User: What surface does this nanobody cover on its target, a DUF4404 family protein from a Deltaproteobacteria bacterium?

Target: MEHSDAYIVGRLIERLRLLIAISDEVPTETKLQAQGILKMFEAEVADAEGEHDRAQVRAHYALLYDDLAPYADLEALLSAMRTFISYL

Starting binder: DVQLVESGGGLVQPGGSLRLSCAASGFTFRFPSMSWFRQAPGKEREFIGAISKSGGSTYYADSEKGRFTISRDNSKNTLYLQMNSLRPEDTAVYYCAAIVLFITLDTDWYDYWGQGTLVTVSS

The predicted pose of the binder on its target:
């Protein structure tokens, strides 16, 4: 099985989507906002090439972080994801 | 040690209903968020849905259009799957799985799985 950085980030995105959806603590409005940002982020990660595209990926990551970092289980996943975004 | 044991599977007629249970034991701190999966013969394991730690939020795969309901009773450390309007294509081994915060990148995002319970839908 191939283990590219894009594949790993894709797996982490699916986990993040699940954890957002089943969070007991994240307010509904924040869930909806984060889900919208995550959809754009997922598309960008899939198509990212070169430094310009990677900078845009990192910008949307920062928006997700702003929404979700107050919630420990989501922050832990975002921190794991950041390592792979840095390599992109 | 953590154990997840599914029960309630069996033979049921099309259009019938069945409730599966998943008894959990051995969790040190809290009974975690839980999921149901199924695996039909010759197919890959399929996500059905998940439920939050409190039971207040649920998430279902798009392919599950309202026939299945996930619930939990935290006083009994038990997860449930209510299946209604069963069809032959629902025949599968059904698994519960625990979602924990600690994530490995190795292969699986669910740290604990049950052994499965077989559901057969046939006339």
């Amino acid at each position: 099985m191939e283990h590219s950085d894009a594949y790993i980030v894709g797996r982490l995105i699916e986990r993040l989507r699940l954890l957002i959806a089943i969070s007991d603590e994240v307010p509904t409005e924040t869930k909806l906002q984060a889900q919208g940002i995550l959809k754009m982020f997922e598309a960008e990660v899939a198509d990212a090439e070169g430094e310009h595209d990677r900078a845009q990926v990192r910008a949307h990551y920062a928006l997700l972080y702003d929404d979700l970092a107050p919630y420990a289980d989501l922050e832990a996943l975002l921190s794991a994801m950041r390592t792979f975004i840095s390599y992109l | 040690d953590v154990q997840l044991v599914e029960s309630g599977g069996g033979l049921v007629q099309p259009g019938g209903s069945l409730r599966l249970s998943c008894a959990a034991s051995g969790f040190t701190f809290r009974f975690p968020s839980m999921s149901w999966f199924r695996q039909a013969p010759g197919k890959e394991r399929e996500f059905i849905g998940a439920i939050s730690k409190s039971g207040g939020s649920t998430y279902y795969a798009d392919s599950e259009k309202g026939r299945f309901t996930i619930s939990r009773d935290n006083s009994k450390n038990t997860l449930y799957l209510q299946m209604n309007s069963l069809r032959p294509e629902d025949t599968a081994v059904y698994y519960c799985a625990a979602i924990v915060l600690f994530i490995t990148l190795d292969t699986d995002w669910y740290d604990y799985w049950g052994q499965g319970t077989l559901v057969t839908v046939s006339s």

Reply: A mostly helical, largely hydrophobic patch. The binder's CDR2 loop meets target Leu18, Ala21, Ile22 and Asp24, while CDR3 covers target Arg11, Leu12, Arg15, Asp73, Leu77 and Phe84. Every structure and outcome here is computed, not measured. Each candidate is built on and compared with the incumbent, the best design so far.

User: Binder Ser52, in CDR2, touches target Ile22 and hydrogen-bonds to Asp24. What does aspartate in its place do?

Reply: It is predicted to weaken binding, and no reliable pose emerges. Its negative charge probably repels target Asp24.

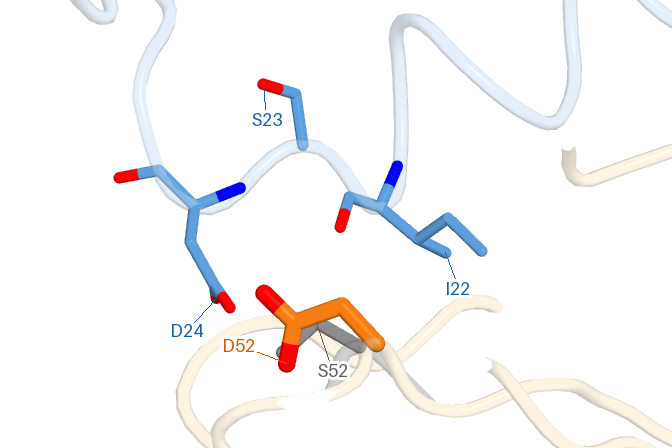
Aspartate (orange) in place of binder Ser52 (gray), overlaid on the earlier pose, with target Ile22, Ser23 and Asp24 (blue). In every panel, a dashed line is a polar contact in that particular model; the text counts only contacts that most of the models share.

User: And isoleucine in place of CDR2's Ala50, which rests against target Ile22?

Reply: The calculation disfavors it and cannot place the binder with confidence. There may be room for little beyond a methyl group.

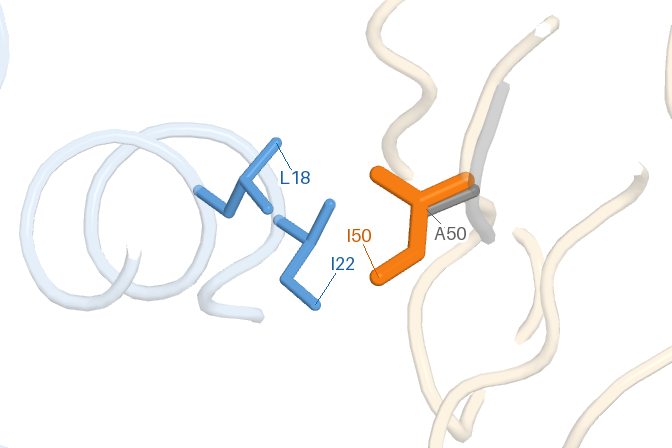
Isoleucine in place of binder Ala50, with target Leu18 and Ile22.

User: In CDR3, Leu101 touches target Asp73, and Thr104 has no lasting contact. What about valine in place of Leu101 with proline in place of Thr104?

Reply: The modelled interaction gets stronger, making this the incumbent. Valine still touches target Asp73, and proline has no steady partner. Proline might stiffen the loop, but neither mutation can be credited alone.

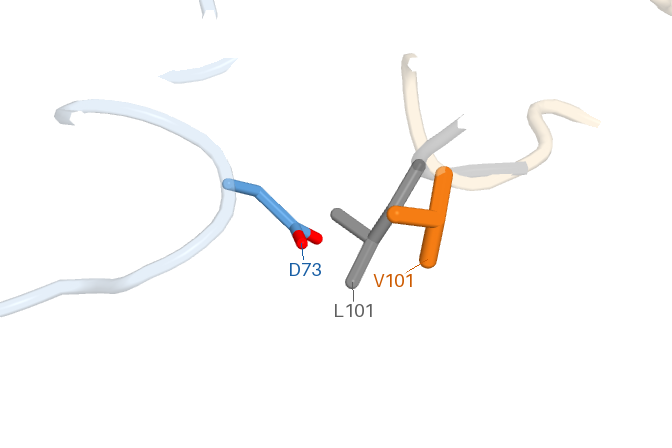
Valine in place of binder Leu101, with target Asp73.

User: CDR1's Ser33 grazes target Ile22. Tyrosine in its place?

Reply: That is predicted to diminish binding. Tyrosine reaches target Leu19 and Ile22, and binder Lys53 forms a salt bridge with target Asp73, but binder Ala50 loses Ile22. The ring may disturb CDR2's fit.

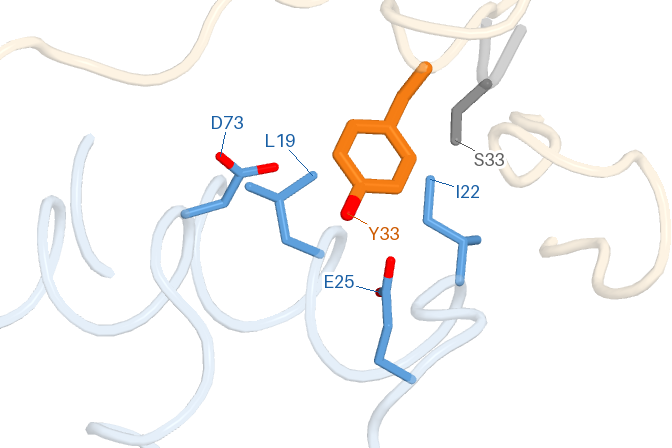
Tyrosine in place of binder Ser33, with target Leu19, Ile22 and Asp73.

User: What about threonine in place of binder Ser52, the hydrogen-bond partner of target Asp24?

Reply: It is predicted to be severely damaging, leaving no dependable pose. The hydroxyl survives, so the added methyl probably crowds the site.

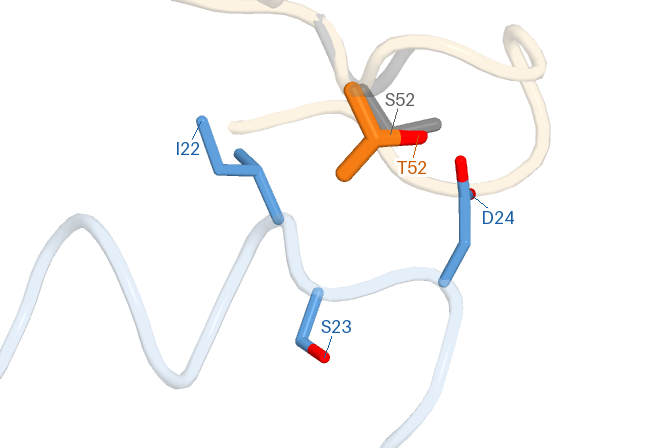
Threonine in place of binder Ser52, overlaid on the earlier pose, with target Ile22 and Asp24.

User: Binder Ile51 skims target Ile22, while CDR3's Asp111 has no stable contact. Tryptophan in place of Ile51, plus glutamate in place of Asp111?

Reply: The modelled interaction gets much weaker, and the pose is uncertain. Bulky tryptophan could distort CDR2, though the two effects cannot be separated.

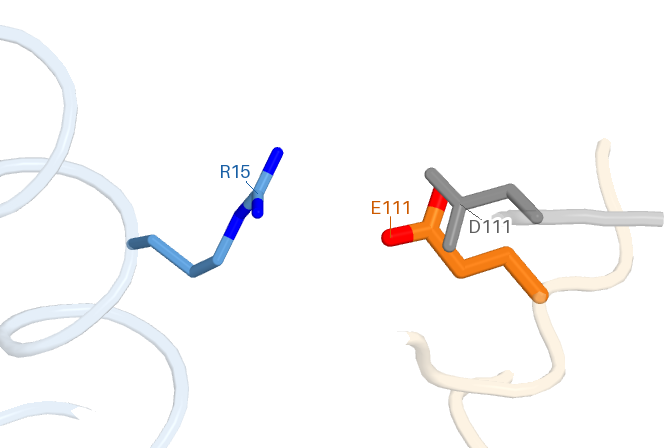
Glutamate in place of binder Asp111, with target Arg15.

User: Serine in place of CDR3's Asp106, which has no regular target partner?

Reply: This is predicted to boost binding and is carried forward. The binder shifts, and Ser106 makes a backbone hydrogen bond to target Arg15. Binder Tyr59 gains target Arg17, and binder Phe102 gains target Leu19 and Asp73, which binder Val101 releases. A smaller, neutral residue may let the loop settle closer.

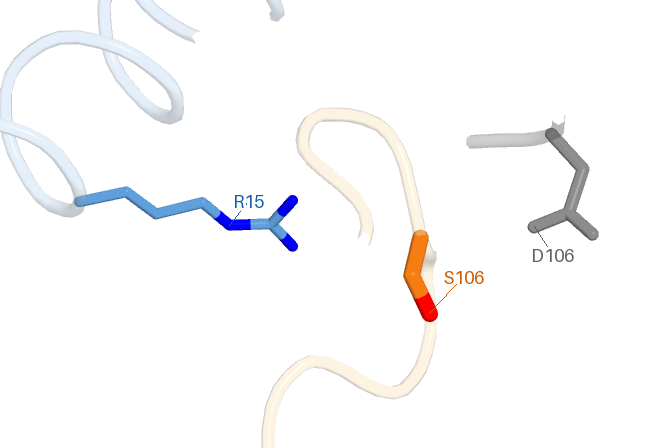
Serine in place of binder Asp106, with target Arg15 and the old binder overlaid on the new pose.

User: Binder Phe102 now lies against target Leu19, Asp73 and Leu77. Isoleucine in its place?

Reply: Predicted binding hardly changes, so the incumbent stays. Isoleucine only brushes target Arg15, and binder Pro104 and Ser106 lose their bonds to that arginine. New packing by binder Val101 and Trp109 may compensate.

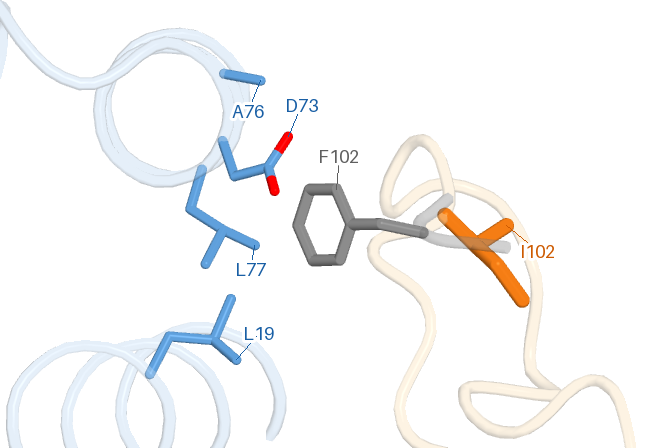
Isoleucine in place of binder Phe102, with target Leu19, Asp73 and Leu77.

User: Glutamine in place of binder Leu105, which contacts target Leu12 and Phe84?

Reply: It is predicted to be tolerated, but is not kept. Glutamine holds no contact in the shifted pose. New backbone hydrogen bonds, from binder Val100 and Thr107 to target Arg15 and Arg11 respectively, perhaps offset the lost packing.

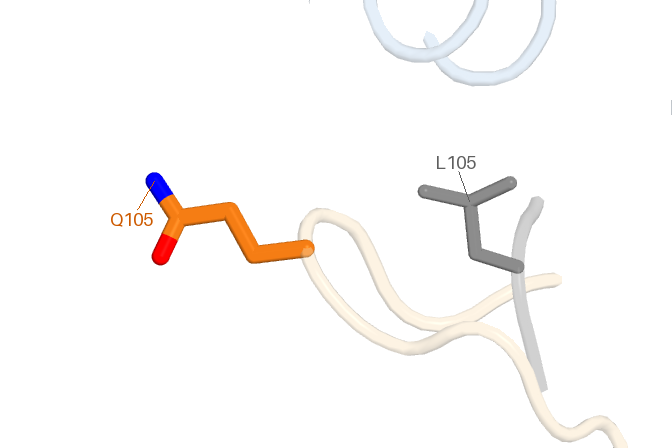
Glutamine in place of binder Leu105, with the old binder overlaid on the new pose.

User: Binder Pro104 now touches target Ala76 and has a backbone hydrogen bond to Arg15. Methionine in its place?

Reply: The modelled interaction weakens. Both contacts vanish, as does binder Ser106's bond to target Arg15, suggesting that proline's rigid ring organizes the loop.

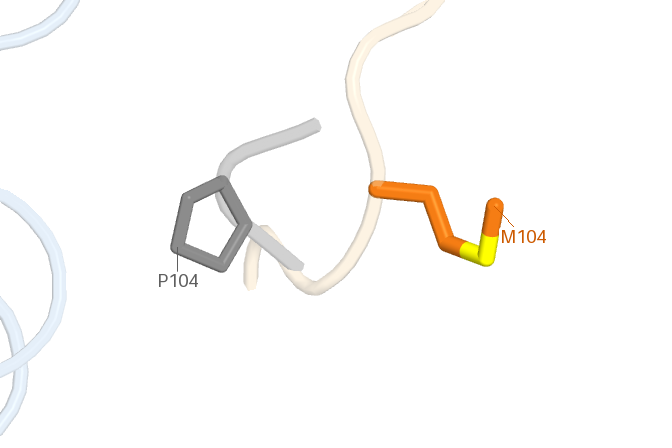
Methionine in place of binder Pro104, with the old binder overlaid on the new pose.

User: What about leucine in place of binder Phe102, over target Leu19, Asp73 and Leu77?

Reply: It is disfavored by the calculation. The binder moves, leucine finds no steady partner, and binder Pro104 and Leu105 lose contacts. Since isoleucine is tolerated, shape seems to matter beyond hydrophobicity.

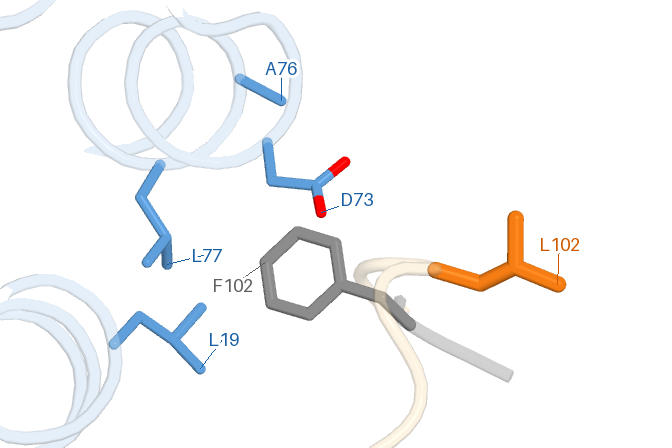
Leucine in place of binder Phe102, with target Leu19, Asp73 and Leu77.

User: Glutamine in place of binder Asp111, which makes no persistent contact?

Reply: That is predicted to be advantageous and joins the incumbent. Glutamine makes none either, so contacts do not explain the gain.

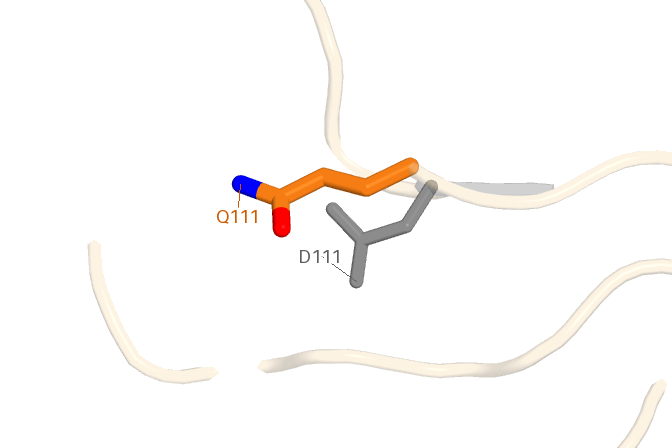
Glutamine in place of binder Asp111.

User: On this background, what of tyrosine in place of binder Ser33, still just grazing target Ile22?

Reply: Predicted binding is about level, and serine stays. Tyrosine meets target Leu19 and Ile22 while binder Trp109 loses Leu19, possibly an even trade.

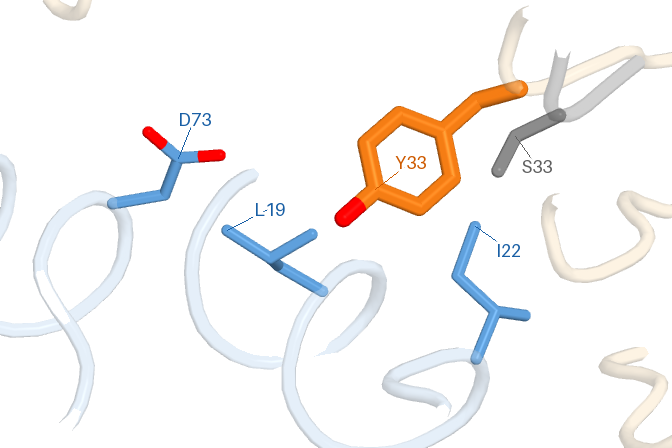
Tyrosine in place of binder Ser33, with target Leu19, Ile22 and Asp73.

User: Asparagine in place of binder Thr107, which scarcely reaches target Arg11?

Reply: The calculation is indifferent, and the incumbent stands. Asparagine hydrogen-bonds to that arginine, perhaps only replacing bonds to water.

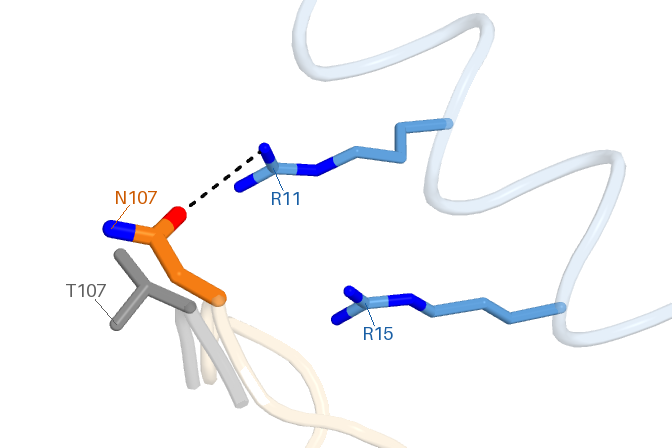
Asparagine in place of binder Thr107, with target Arg11 and Arg15.

User: In this incumbent, binder Phe102 only brushes target Asp73. How does isoleucine in its place fare here?

Reply: It is predicted to strengthen binding and is retained. Isoleucine settles against target Leu19 and Asp73, and binder Pro104 gains target Ala80. Only binder Gln111 distinguishes this from the earlier isoleucine candidate, so it may influence how the loop sits.

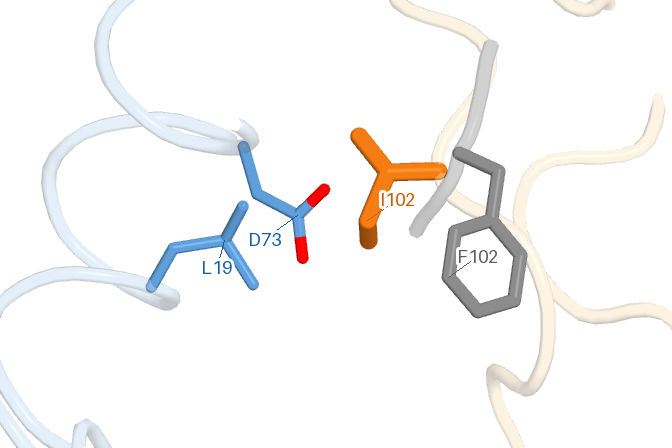
Isoleucine in place of binder Phe102, with target Leu19 and Asp73.

User: And glycine in place of that Ile102, against target Leu19 and Asp73?

Reply: The modelled interaction gets far weaker. Glycine holds neither contact, although binder Val101 picks up target Asp73. Lost packing and a floppier loop are likely causes.

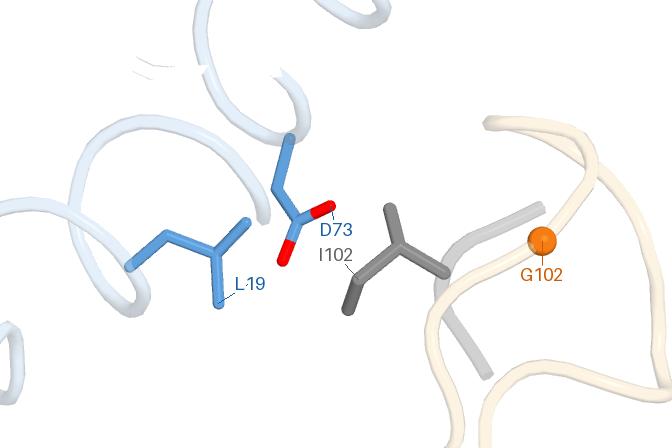
Glycine in place of binder Ile102, with target Leu19 and Asp73.

User: CDR2's Ser57 touches target Ile22 and hydrogen-bonds to target Lys31. Leucine in its place?

Reply: The calculation strongly disfavors it, giving no trustworthy pose. Leucine lacks a hydroxyl and is probably too large here.

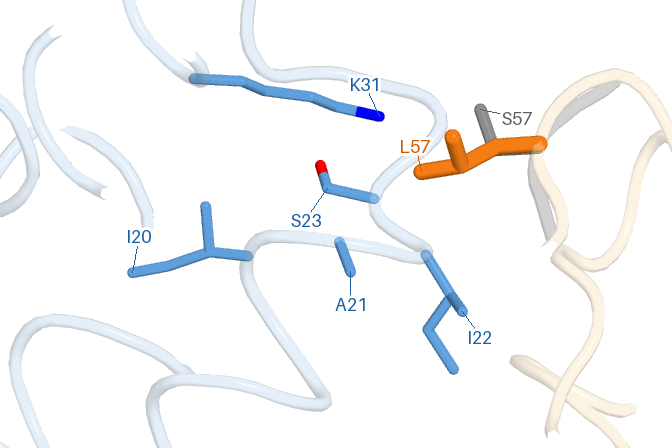
Leucine in place of binder Ser57, overlaid on the earlier pose, with target Ala21, Ile22 and Lys31.

User: Arginine in place of binder Ser106, with its backbone bond to target Arg15?

Reply: It is predicted to be tolerated, without gain, so serine remains. The bond persists, presumably because it needs no particular side-chain group.

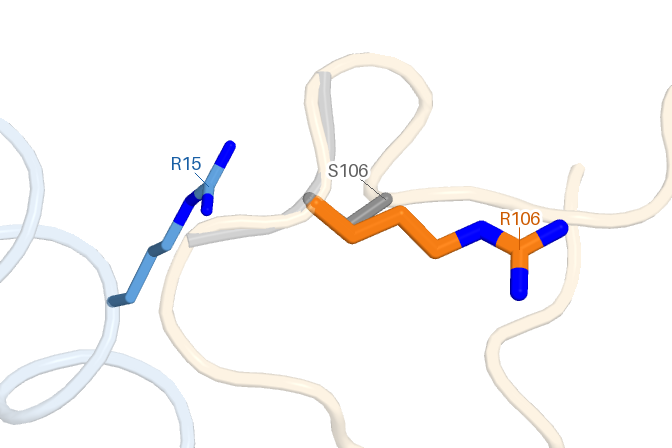
Arginine in place of binder Ser106, with target Arg15.

User: Which candidate is best overall?

Reply: The one carrying Val101, Ile102, Pro104, Ser106 and Gln111, all in CDR3. Its predicted binding is far better than the starting design's, and its interface is modelled with confidence.

Final binder: DVQLVESGGGLVQPGGSLRLSCAASGFTFRFPSMSWFRQAPGKEREFIGAISKSGGSTYYADSEKGRFTISRDNSKNTLYLQMNSLRPEDTAVYYCAAIVVIIPLSTDWYQYWGQGTLVTVSS

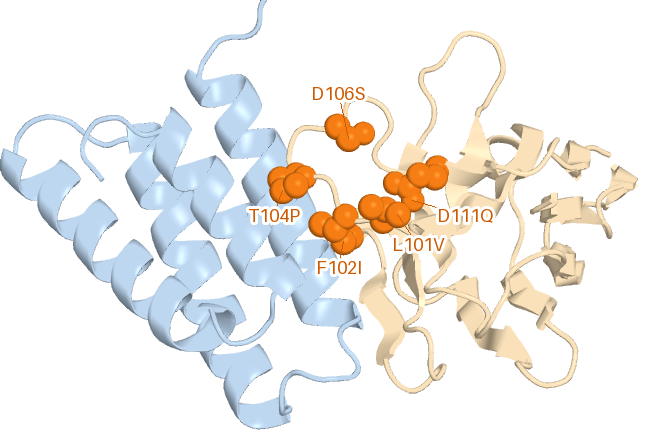
The final complex, with the target pale blue, the binder pale orange and mutated side chains as orange spheres.

User: What does this target want from a binder?

Reply: Around target Ile22, Asp24 and Lys31, the predictions favor small CDR2 residues: Ala50 for packing, and Ser52, Ser54 and Ser57 for hydrogen bonds. Nearby, the binder's aromatic Tyr59 covers target Arg17, Leu18 and Ala21.

In CDR3, they favor hydrophobic side chains against the helices: Ile102 and Trp109 on target Leu19, Pro104 on target Ala76, Leu77 and Ala80, and the more replaceable Leu105 on target Leu12 and Phe84. Binder Pro104 and Ser106 hold target Arg15 through backbone hydrogen bonds, and serine at binder position 106 and glutamine at 111 are preferred to aspartate.

They argue against extra bulk at binder positions 50, 52 and 57, negative charge beside target Asp24, glycine or leucine at binder position 102, and methionine at 104. An added contact alone does not guarantee stronger predicted binding.